Mutating an antibody Fv against bacterial thioredoxin

The target is bacterial thioredoxin: MAVIEVTDKTFEQEMKEGLVLVDFWAPWCGPCRMQGPILDDLAGELEGSLTVAKLNVDENPEVAGRFGIMSIPTMMVFKDGEAVKTMVGVHRKDQLTDILNPYL

The starting Fv, numbered sequentially along each chain: VH: QVQLVQSGAEVKKPGASVKVSCKASGYTFTSSTMHWVRQAPGQGLEWMGRIVPEDGIAKYAPRLQDRVTMTRDTSTSTVYMELSSLRSEDTAVYYCARPRYDDDGEEDYWGQGTTVTVSS VL: DVVMTQSPLSLPVTLGQPASISCKSSQSFPEEYDKSLINWFQQRPGQSPRRLIYEASNRDSGVPDRFSGSGSGTDFTLKISRVEAEDVGVYYCMQDILVLFTFGQGTRLEIK

Computed backbone of the complex, before any changes:
């Protein structure tokens, strides 16, 4: 499945069930553009086991503020609506896979 | 090669406004933010604010937010900083700066600076 | 508001000797972010500033390896292992939170 877009309005519903990896990003963020293709690839490989989402921090300040996002990219892992991991900066696919394995 | 070329020096009276330009070249203008930083004579660097050229949305330092406006013109790859209600303490060199992070790492680039002198 | 406090504000150094500049944040930040927020800048006399260090310890391209950054929590340090004449200038730490910047006061490095 493709990476889904989430917003301040849709966030709670999209995190409600299962394992979700959220990418906090912005269009002006160069490192975020490096992270995108990695997440596209991961979303395809872990379809059915993981939902990959992205949230634009400029357009969605409420969620970004709630989770204290201070730099981007930042990724967070949610399990059944609860934040379980935070990863700051660009991560390679193997790093993300290692972090995600305990929750799969 | 990335270049940020600023408009020339300005002399202003208290109460006037100044508008400084910064023309960008050598990169995709909309792929990064643009910042303004000023430096009064003999003093340190003071961040004034930043603009996102893609959508034109700016954020300003709280101390300056009532007097500063940042805009851009994507057709000329130029950003502008306007400071109103000038005071003598606004005498400074004004820099535009571009933080850029591409695939190989993060690089900053600074304009040459624009001297603004406020005097009666 | 966060304040970045540098010490010393004036640093006379003999050529070839080490130099060390401290930067302290008035507030602590979560461990996963603290280093990612910190940058160091150099301003040589009569020139525009130039970034040297990002994310507390990573050198920008073209920055000599005699420059190094370190620290965590609220305390960060820029070191020059052997000062050269070209290192004269003012050094600033800077905190970057979602591209909202706060500079330290600056440290003037001079050759004595």
């Amino acid at each position: 499945m493709a990476v889904i877009e989430v917003t301040d309005k849709t966030f709670e519903q999209e995190m409600k069930e299962g394992l979700v990896l959220v990418d906090f990003w912005a269009p002006w963020c160069g490192p975020c553009r490096m992270q995108g293709p990695i997440l596209d690839d991961l979303a395809g490989e872990l379809e059915g086991s993981l939902t990959v989402a992205k949230l634009n921090v400029d357009e969605n300040p409420e969620v970004a503020g709630r989770f204290g996002i201070m730099s981007i990219p930042t990724m967070m892992v949610f399990k059944d609506g609860e934040a379980v991991k935070t990863m700051v900066g660009v991560h390679r696919k193997d790093q993300l896979t290692d972090i995600l394995n305990p929750y799969l | 090669q990335v270049q940020l070329v600023q408009s020339g020096a300005e002399v202003k009276k208290p109460g006037a406004s100044v508008k400084v330009s910064c023309k960008a070249s050598g990169y995709t203008f909309t792929s990064s933010t643009m910042h303004w930083v000023r430096q009064a004579p003999g003093q340190g660097l003071e961040w004034m604010g930043r603009i996102v050229p893609e959508d034109g949305i700016a954020k300003y330092a709280p101390r300056l937010q009532d007097r500063v406006t940042m805009t851009r013109d994507t057709s000329t790859s130029t950003v502008y900083m306007e400071l109103s209600s000038l005071r003598s303490e606004d005498t400074a060199v004004y820099y535009c700066a571009r933080p850029r992070y591409d695939d190989d790492g993060e690089e900053d680039y600074w304009g040459q600076g624009t001297t603004v002198t406020v005097s009666s | 508001d966060v304040v970045m406090t540098q010490s010393p504000l004036s640093l006379p150094v003999t050529l070839g000797q080490p130099a060390s500049i401290s930067c302290k944040s008035s507030q602590s930040f979560p461990e996963e972010y603290d280093k990612s927020l910190i940058n160091w800048f150099q301003q040589r006399p009569g020139q525009s500033p130039r970034r040297l260090i990002y994310e507390a310890s990573n050198r920008d391209s073209g920055v000599p390896d005699r420059f190094s950054g370190s620290g965590s929590g609220t305390d960060f340090t820029l070191k020059i292992s052997r000062v050269e004449a070209e290192d004269v200038g003012v050094y600033y730490c800077m905190q970057d939170i979602l591209v909202l910047f706060t500079f330290g006061q600056g440290t003037r490095l001079e050759i004595k």

All structures and effects on binding here are a prediction model's presumably reasonable guesses, not measurements.

1. The first mutation is E to I at VH position 54, in CDR-H2, where the glutamate only grazes target P27. The mutant is predicted to bind about as well as the starting design, which remains the incumbent. Isoleucine rests more fully against P27, but this added nonpolar contact seems to count for little.

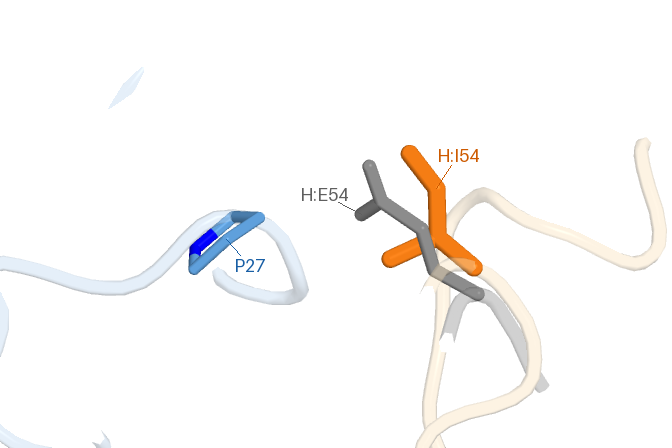
VH E to I at position 54 beside target P27, with the old side chain gray, the new one orange and the target blue. Each close-up shows one of several predicted models, with close polar atoms joined by dashes; a bond that most other predictions lack is treated as absent in the text.

2. Two mutations come together: S to D at VH position 31 (CDR-H1) and S to K at VL position 36 (CDR-L1). VH S31 has a backbone hydrogen bond to target R33, and VL S36 hydrogen-bonds to target S71. The mutant is a better predicted binder and becomes the incumbent. VH D31 lies against R33, VL K36 against target V88, and VH Y101 gains contact with target W28 and C29 and a hydrogen bond to the I72 backbone. An acid beside arginine plausibly helps, but neither mutation is tested alone.

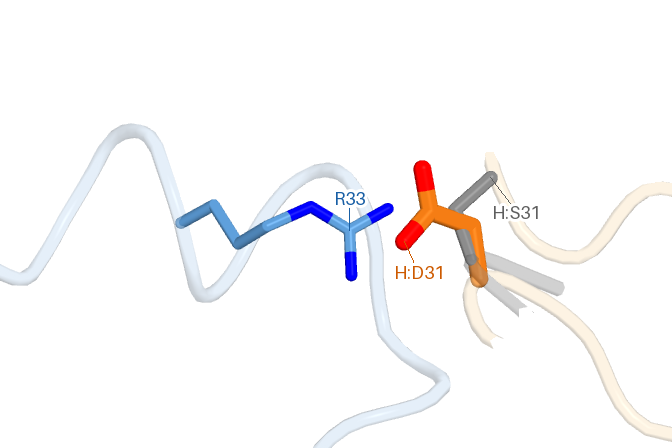
VH S to D at position 31, with target R33.

3. In CDR-L3, V to S at VL position 99 replaces a valine that leans on target W28. This mutant is expected to be a stronger binder and is carried forward. Serine still touches W28, while VH D31 gains a backbone hydrogen bond to target R33 and VH K59 a salt bridge with target D58. The smaller side chain may let the Fv settle more closely.

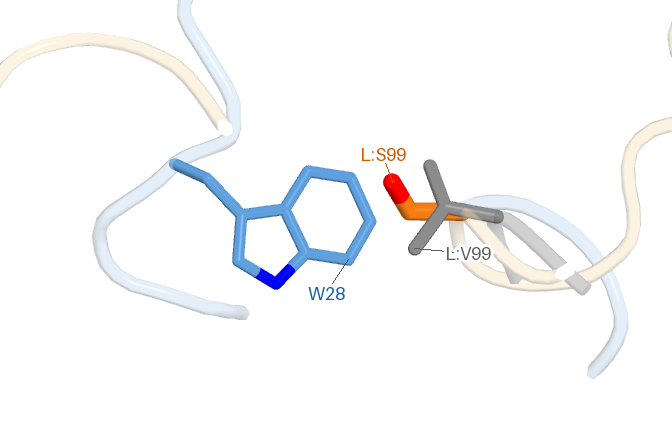
VL V to S at position 99, with target W28.

4. I to H at VH position 57 (CDR-H2) accompanies S to I at VL position 99. VH I57 has no lasting target contact, whereas VL S99 meets target W28. The mutant is predicted to bind far worse and is dropped. VH H57 makes no stable contact and VL I99 still meets W28, but VH D31 loses its hold on target R33. Bulk at VL 99 may displace the Fv, consistent with serine improving on valine, though the histidine could contribute.

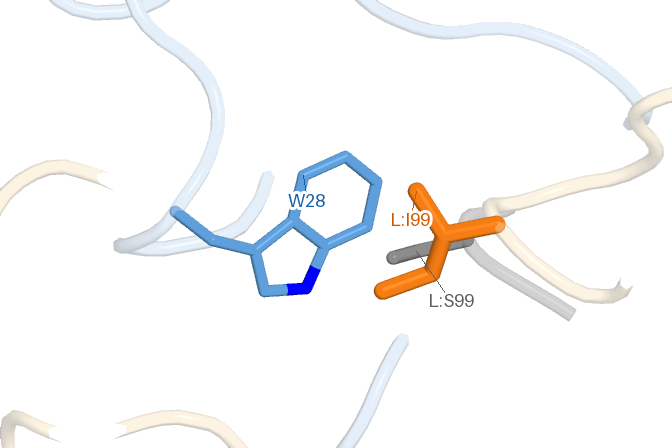
VL S to I at position 99, with target W28.

5. K to N at VH position 59, in CDR-H2, replaces the lysine that forms a salt bridge with target D58. The result is a poorer predicted binder, so the lysine stays. Asparagine, shorter and uncharged, finds no consistent partner, and the lost charge pair is the likely cost.

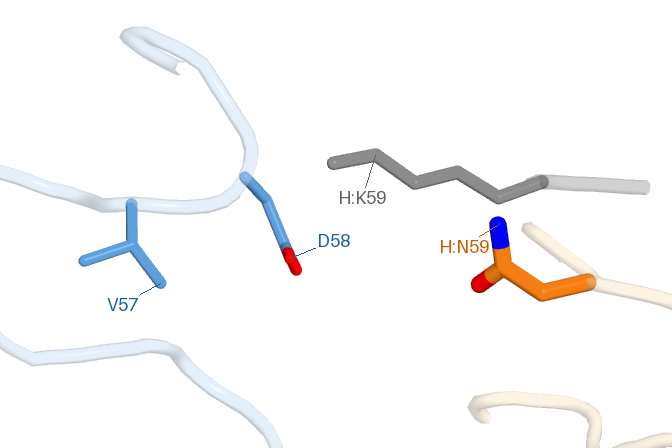
VH K to N at position 59, with target V57 and D58.

6. This mutant combines P to V at VH position 99 (CDR-H3) with K to S at VL position 36. The proline makes no regular target contact, and the lysine lies against target V88. Predicted binding is essentially unchanged, and the incumbent stands. VH V99 also stays off the target, while VL S36 recovers its hydrogen bond to target S71. One contact may simply substitute for the other.

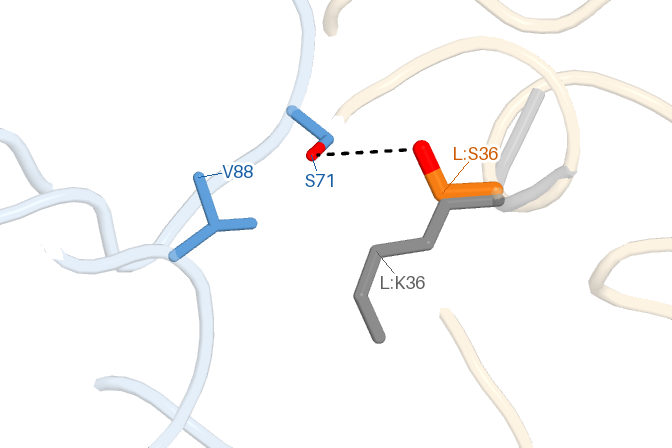
VL K to S at position 36, with target S71 and V88.

7. D to Y at VH position 31 alters a residue that lies against target R33 and makes a backbone hydrogen bond to it. The mutant is expected to bind about equally well and is not retained. Tyrosine keeps both interactions, which suggests that a negative charge is not essential here.

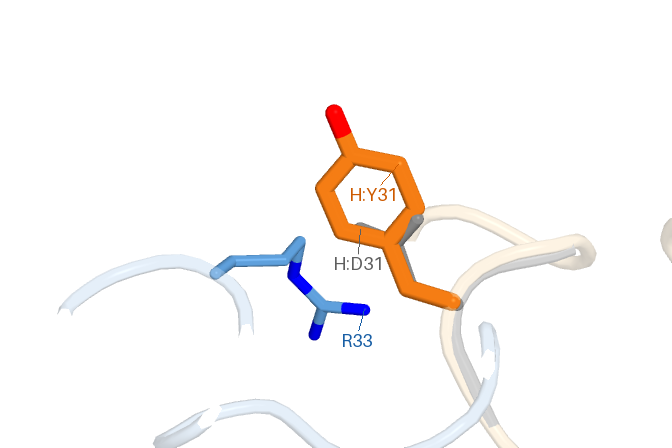
VH D to Y at position 31, with target R33.

8. The mutations are D to N at VH position 55 (CDR-H2), D to A at VH position 108 (CDR-H3) and N to K at VL position 58 (CDR-L2). VH D55 sits near the like charge of target E59; the other two have no settled target contact. The mutant is a comparable predicted binder, leaving the incumbent in place. VH N55 brushes target D58 and E59, and VH I57 now meets D58, but the VH K59 salt bridge disappears. Relief of repulsion may offset that loss.

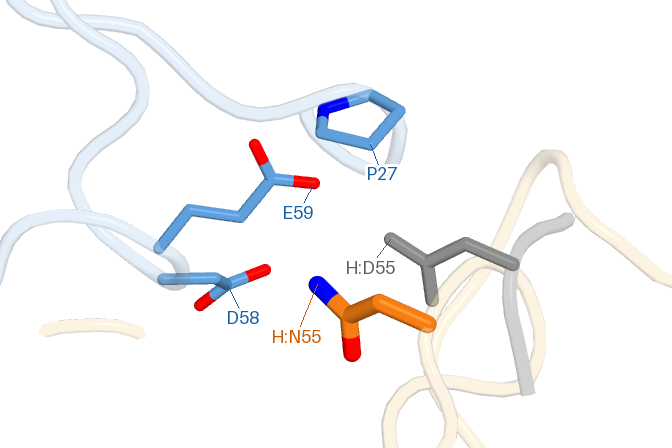
VH D to N at position 55, with target P27, D58 and E59.

9. CDR-L3 receives L to Q at VL position 98 and S to G at VL position 99. The leucine nestles among target V57, I69, M70, S71 and I72, with a main-chain hydrogen bond to the M70 backbone; the serine touches target W28. The mutant is expected to be a far weaker binder and is discarded. VL Q98 keeps both M70 interactions and hydrogen-bonds to the I69 backbone, but loses the other packing. VL G99 hardly reaches W28, and the VH K59 salt bridge breaks. Lost hydrophobic burial is a likely cause, though the two mutations cannot be separated.

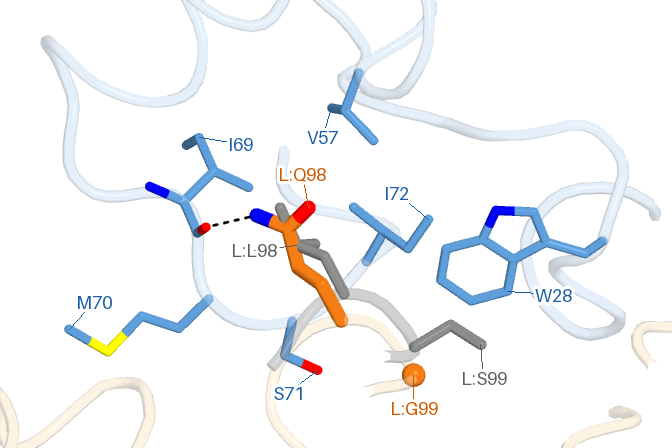
VL L to Q at position 98 and S to G at position 99, with target W28, V57 and I69 to I72.

10. VH takes V to D at position 52 (CDR-H2), K to F at position 59 and Y to E at position 101 (CDR-H3). The valine rests on target W28, the lysine pairs with target D58, and the tyrosine, in this comparison, just skims target G30. A far poorer predicted binder results, and the incumbent is kept. The mutant cannot be placed reliably on the target, so its contacts are unknown. Putting a charge against tryptophan while removing a salt bridge could plausibly be costly.

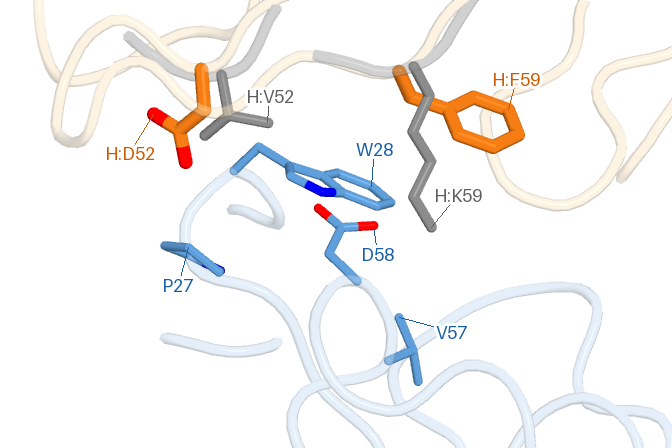
VH K to F at position 59 and V to D at position 52, overlaid on the earlier design's pose, with target P27, W28, V57 and D58.

11. In CDR-L1, VL takes F to L at position 29, D to A at position 34 and K to S at position 36. The phenylalanine touches target M70 and the lysine target V88, while the aspartate has no regular target partner. The mutant is predicted to bind worse and is set aside. None of the new residues holds a target contact. Since serine at VL 36 is tolerated in mutant 6, losing the ring against M70 is the likeliest cause, though unproven.

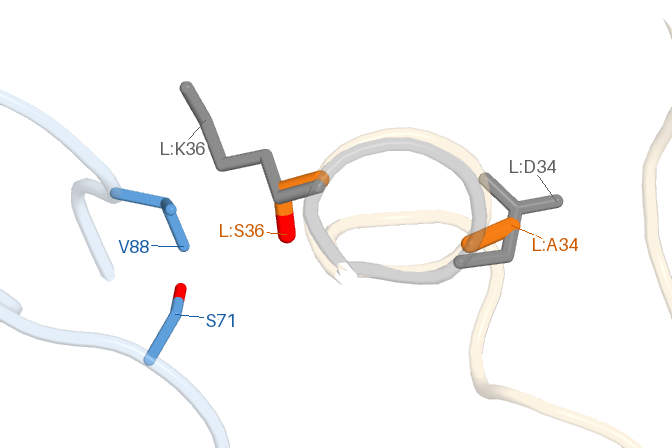
VL K to S at position 36 and D to A at position 34, with target S71 and V88.

12. L to F at VL position 98 changes the leucine lodged among target V57 and I69 to I72. Predicted binding is far worse, so leucine stays. Phenylalanine still touches I69 to I72 and reaches target W28, but loses V57 and the backbone hydrogen bond with M70. Salt bridges from VH R50 and K59 to target D58 also vanish. The ring is probably too large for this site and shifts the Fv.

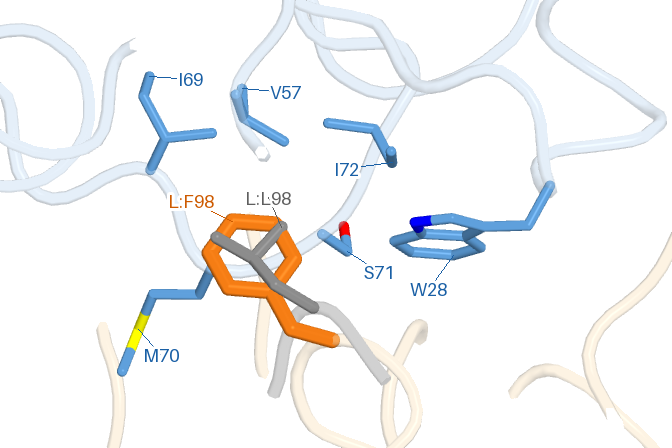
VL L to F at position 98, with target W28, V57 and I69 to I72.

13. In CDR-H3, VH takes P to V at position 99, D to T at position 102 and E to T at position 106. Only the aspartate reaches the target, lightly touching P31. The mutant is predicted to bind better and becomes the incumbent. VH T102 touches P31 just as lightly and the others make no lasting contact, so the contacts do not explain the gain. Altered loop shape or reduced negative charge might.

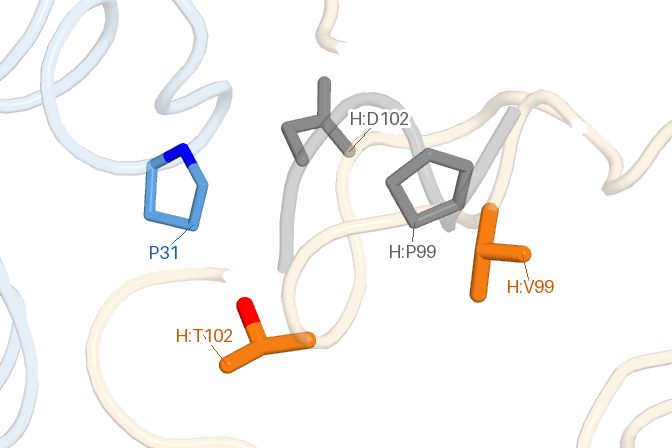
VH D to T at position 102 and P to V at position 99, with target P31 and the old binder overlaid on the new pose.

14. Y to L at VL position 33, in CDR-L1, replaces a tyrosine that spans target M70, S71 and V88 and hydrogen-bonds to T74. Expected to be a weaker binder, the mutant is not kept. Leucine retains only M70 and S71; VL E32 also loses target V88, and VL L98 loses target I69. Tyrosine's reach and hydroxyl group probably suit this partly polar surface.

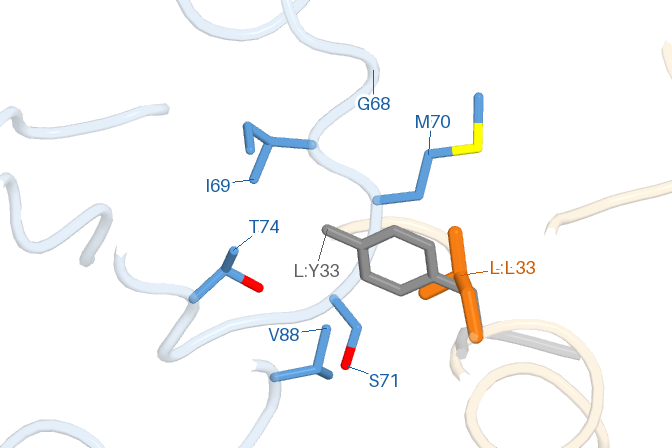
VL Y to L at position 33, with target G68 to S71, T74 and V88.

15. T to D at VH position 102 joins F to L at VL position 29 and K to S at VL position 36. The threonine grazes target P31, the phenylalanine contacts target M70, and the lysine contacts target V88. This is a poorer predicted binder, and the incumbent holds. VH D102 brushes target G30 and P31, VL S36 hydrogen-bonds to target S71, and VL L29 again misses M70. The parallel with mutant 11 points toward the missing ring, although the restored acid may also matter.

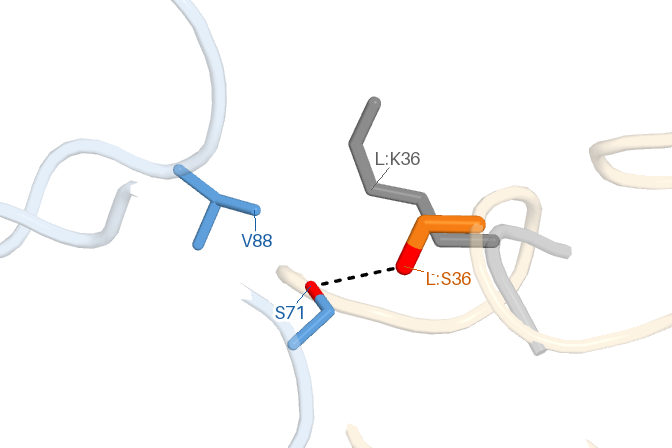
VL K to S at position 36, with target S71 and V88.

16. Y to R at VH position 101 replaces a tyrosine that now lies against target W28, C29 and I72 and hydrogen-bonds to S71 and the I72 backbone. The mutant is predicted to bind worse and is rejected. Arginine only skims target P31, S71 and I72, and VH R100 comes near the like charge of target R33. A flexible cation seems a poor substitute for the ring and its hydroxyl.

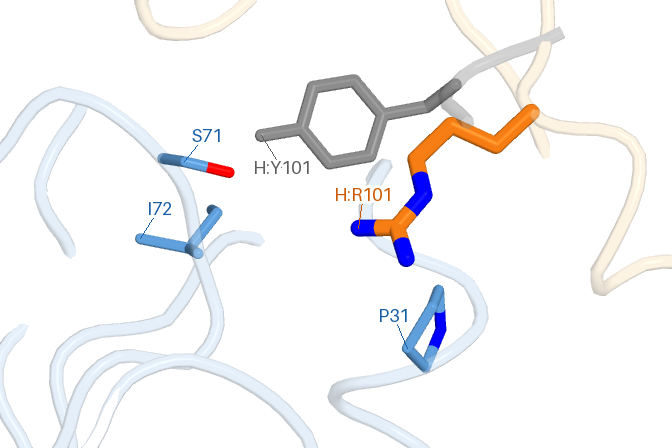
VH Y to R at position 101, with target P31, S71 and I72 and the old binder overlaid on the new pose.

17. L to G at VL position 98 and S to G at VL position 99 replace, respectively, the side chain among target V57 and I69 to I72 and the one against target W28. The mutant is expected to be a far weaker binder, and the incumbent remains. No trustworthy bound arrangement emerges. Adjacent glycines probably leave the hydrophobic site empty and loosen CDR-L3.

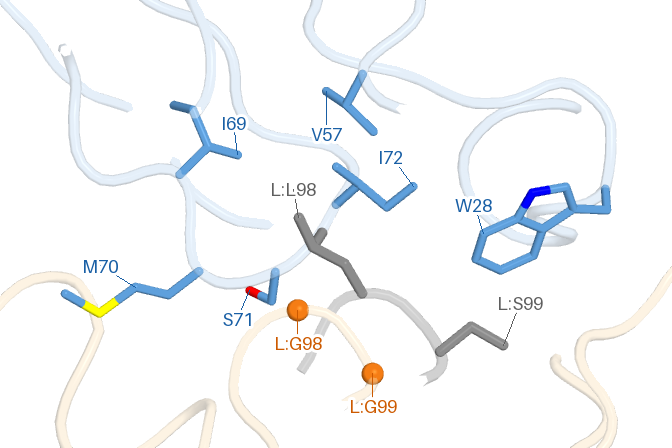
VL L to G at position 98 and S to G at position 99, with target W28, V57 and I69 to I72.

The best design overall is mutant 13, which has a confidently modelled interface and is predicted to bind far better than the start. Its accumulated mutations give VH D31, V99, T102 and T106, and VL K36 and S99.

Its sequence is: VH: QVQLVQSGAEVKKPGASVKVSCKASGYTFTDSTMHWVRQAPGQGLEWMGRIVPEDGIAKYAPRLQDRVTMTRDTSTSTVYMELSSLRSEDTAVYYCARVRYTDDGTEDYWGQGTTVTVSS VL: DVVMTQSPLSLPVTLGQPASISCKSSQSFPEEYDKKLINWFQQRPGQSPRRLIYEASNRDSGVPDRFSGSGSGTDFTLKISRVEAEDVGVYYCMQDILSLFTFGQGTRLEIK

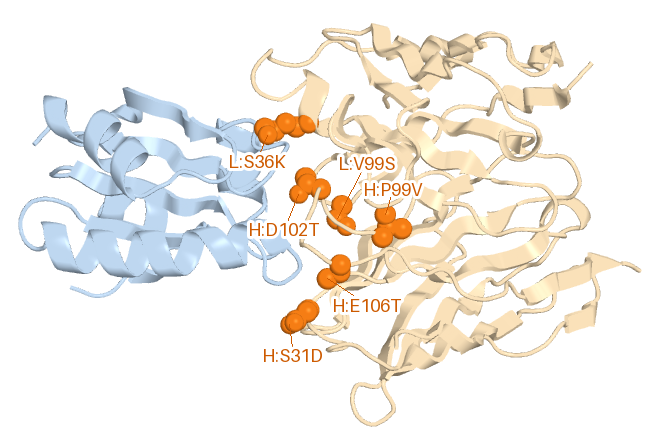
The final complex, with the target pale blue, the binder pale orange and side chains that differ from the start as orange spheres.

The predictions favor a binder that covers target W28 and the loop from I69 to I72. VL 98 is central, and suits leucine, a medium-sized hydrophobic residue whose backbone pairs with that of target M70. Its neighbor VL 99 does best with a small serine against W28. Aromatic residues are favored around this core: tyrosines at VH 101 and VL 33, which combine packing with hydrogen bonds, and probably phenylalanine at VL 29 against M70.

At the rim, the predictions favor positive charge near target D58, supplied by VH K59 in earlier complexes and by VH R50 in the final one. VH 31 accepts aspartate or tyrosine, and VL 36 appears to accept lysine or serine. The changes to avoid are phenylalanine at VL 98 and loss of the surrounding aromatic rings. Combined mutations also argue, less directly, against glutamine or glycine at VL 98, isoleucine or glycine at VL 99, and acidic side chains facing target W28.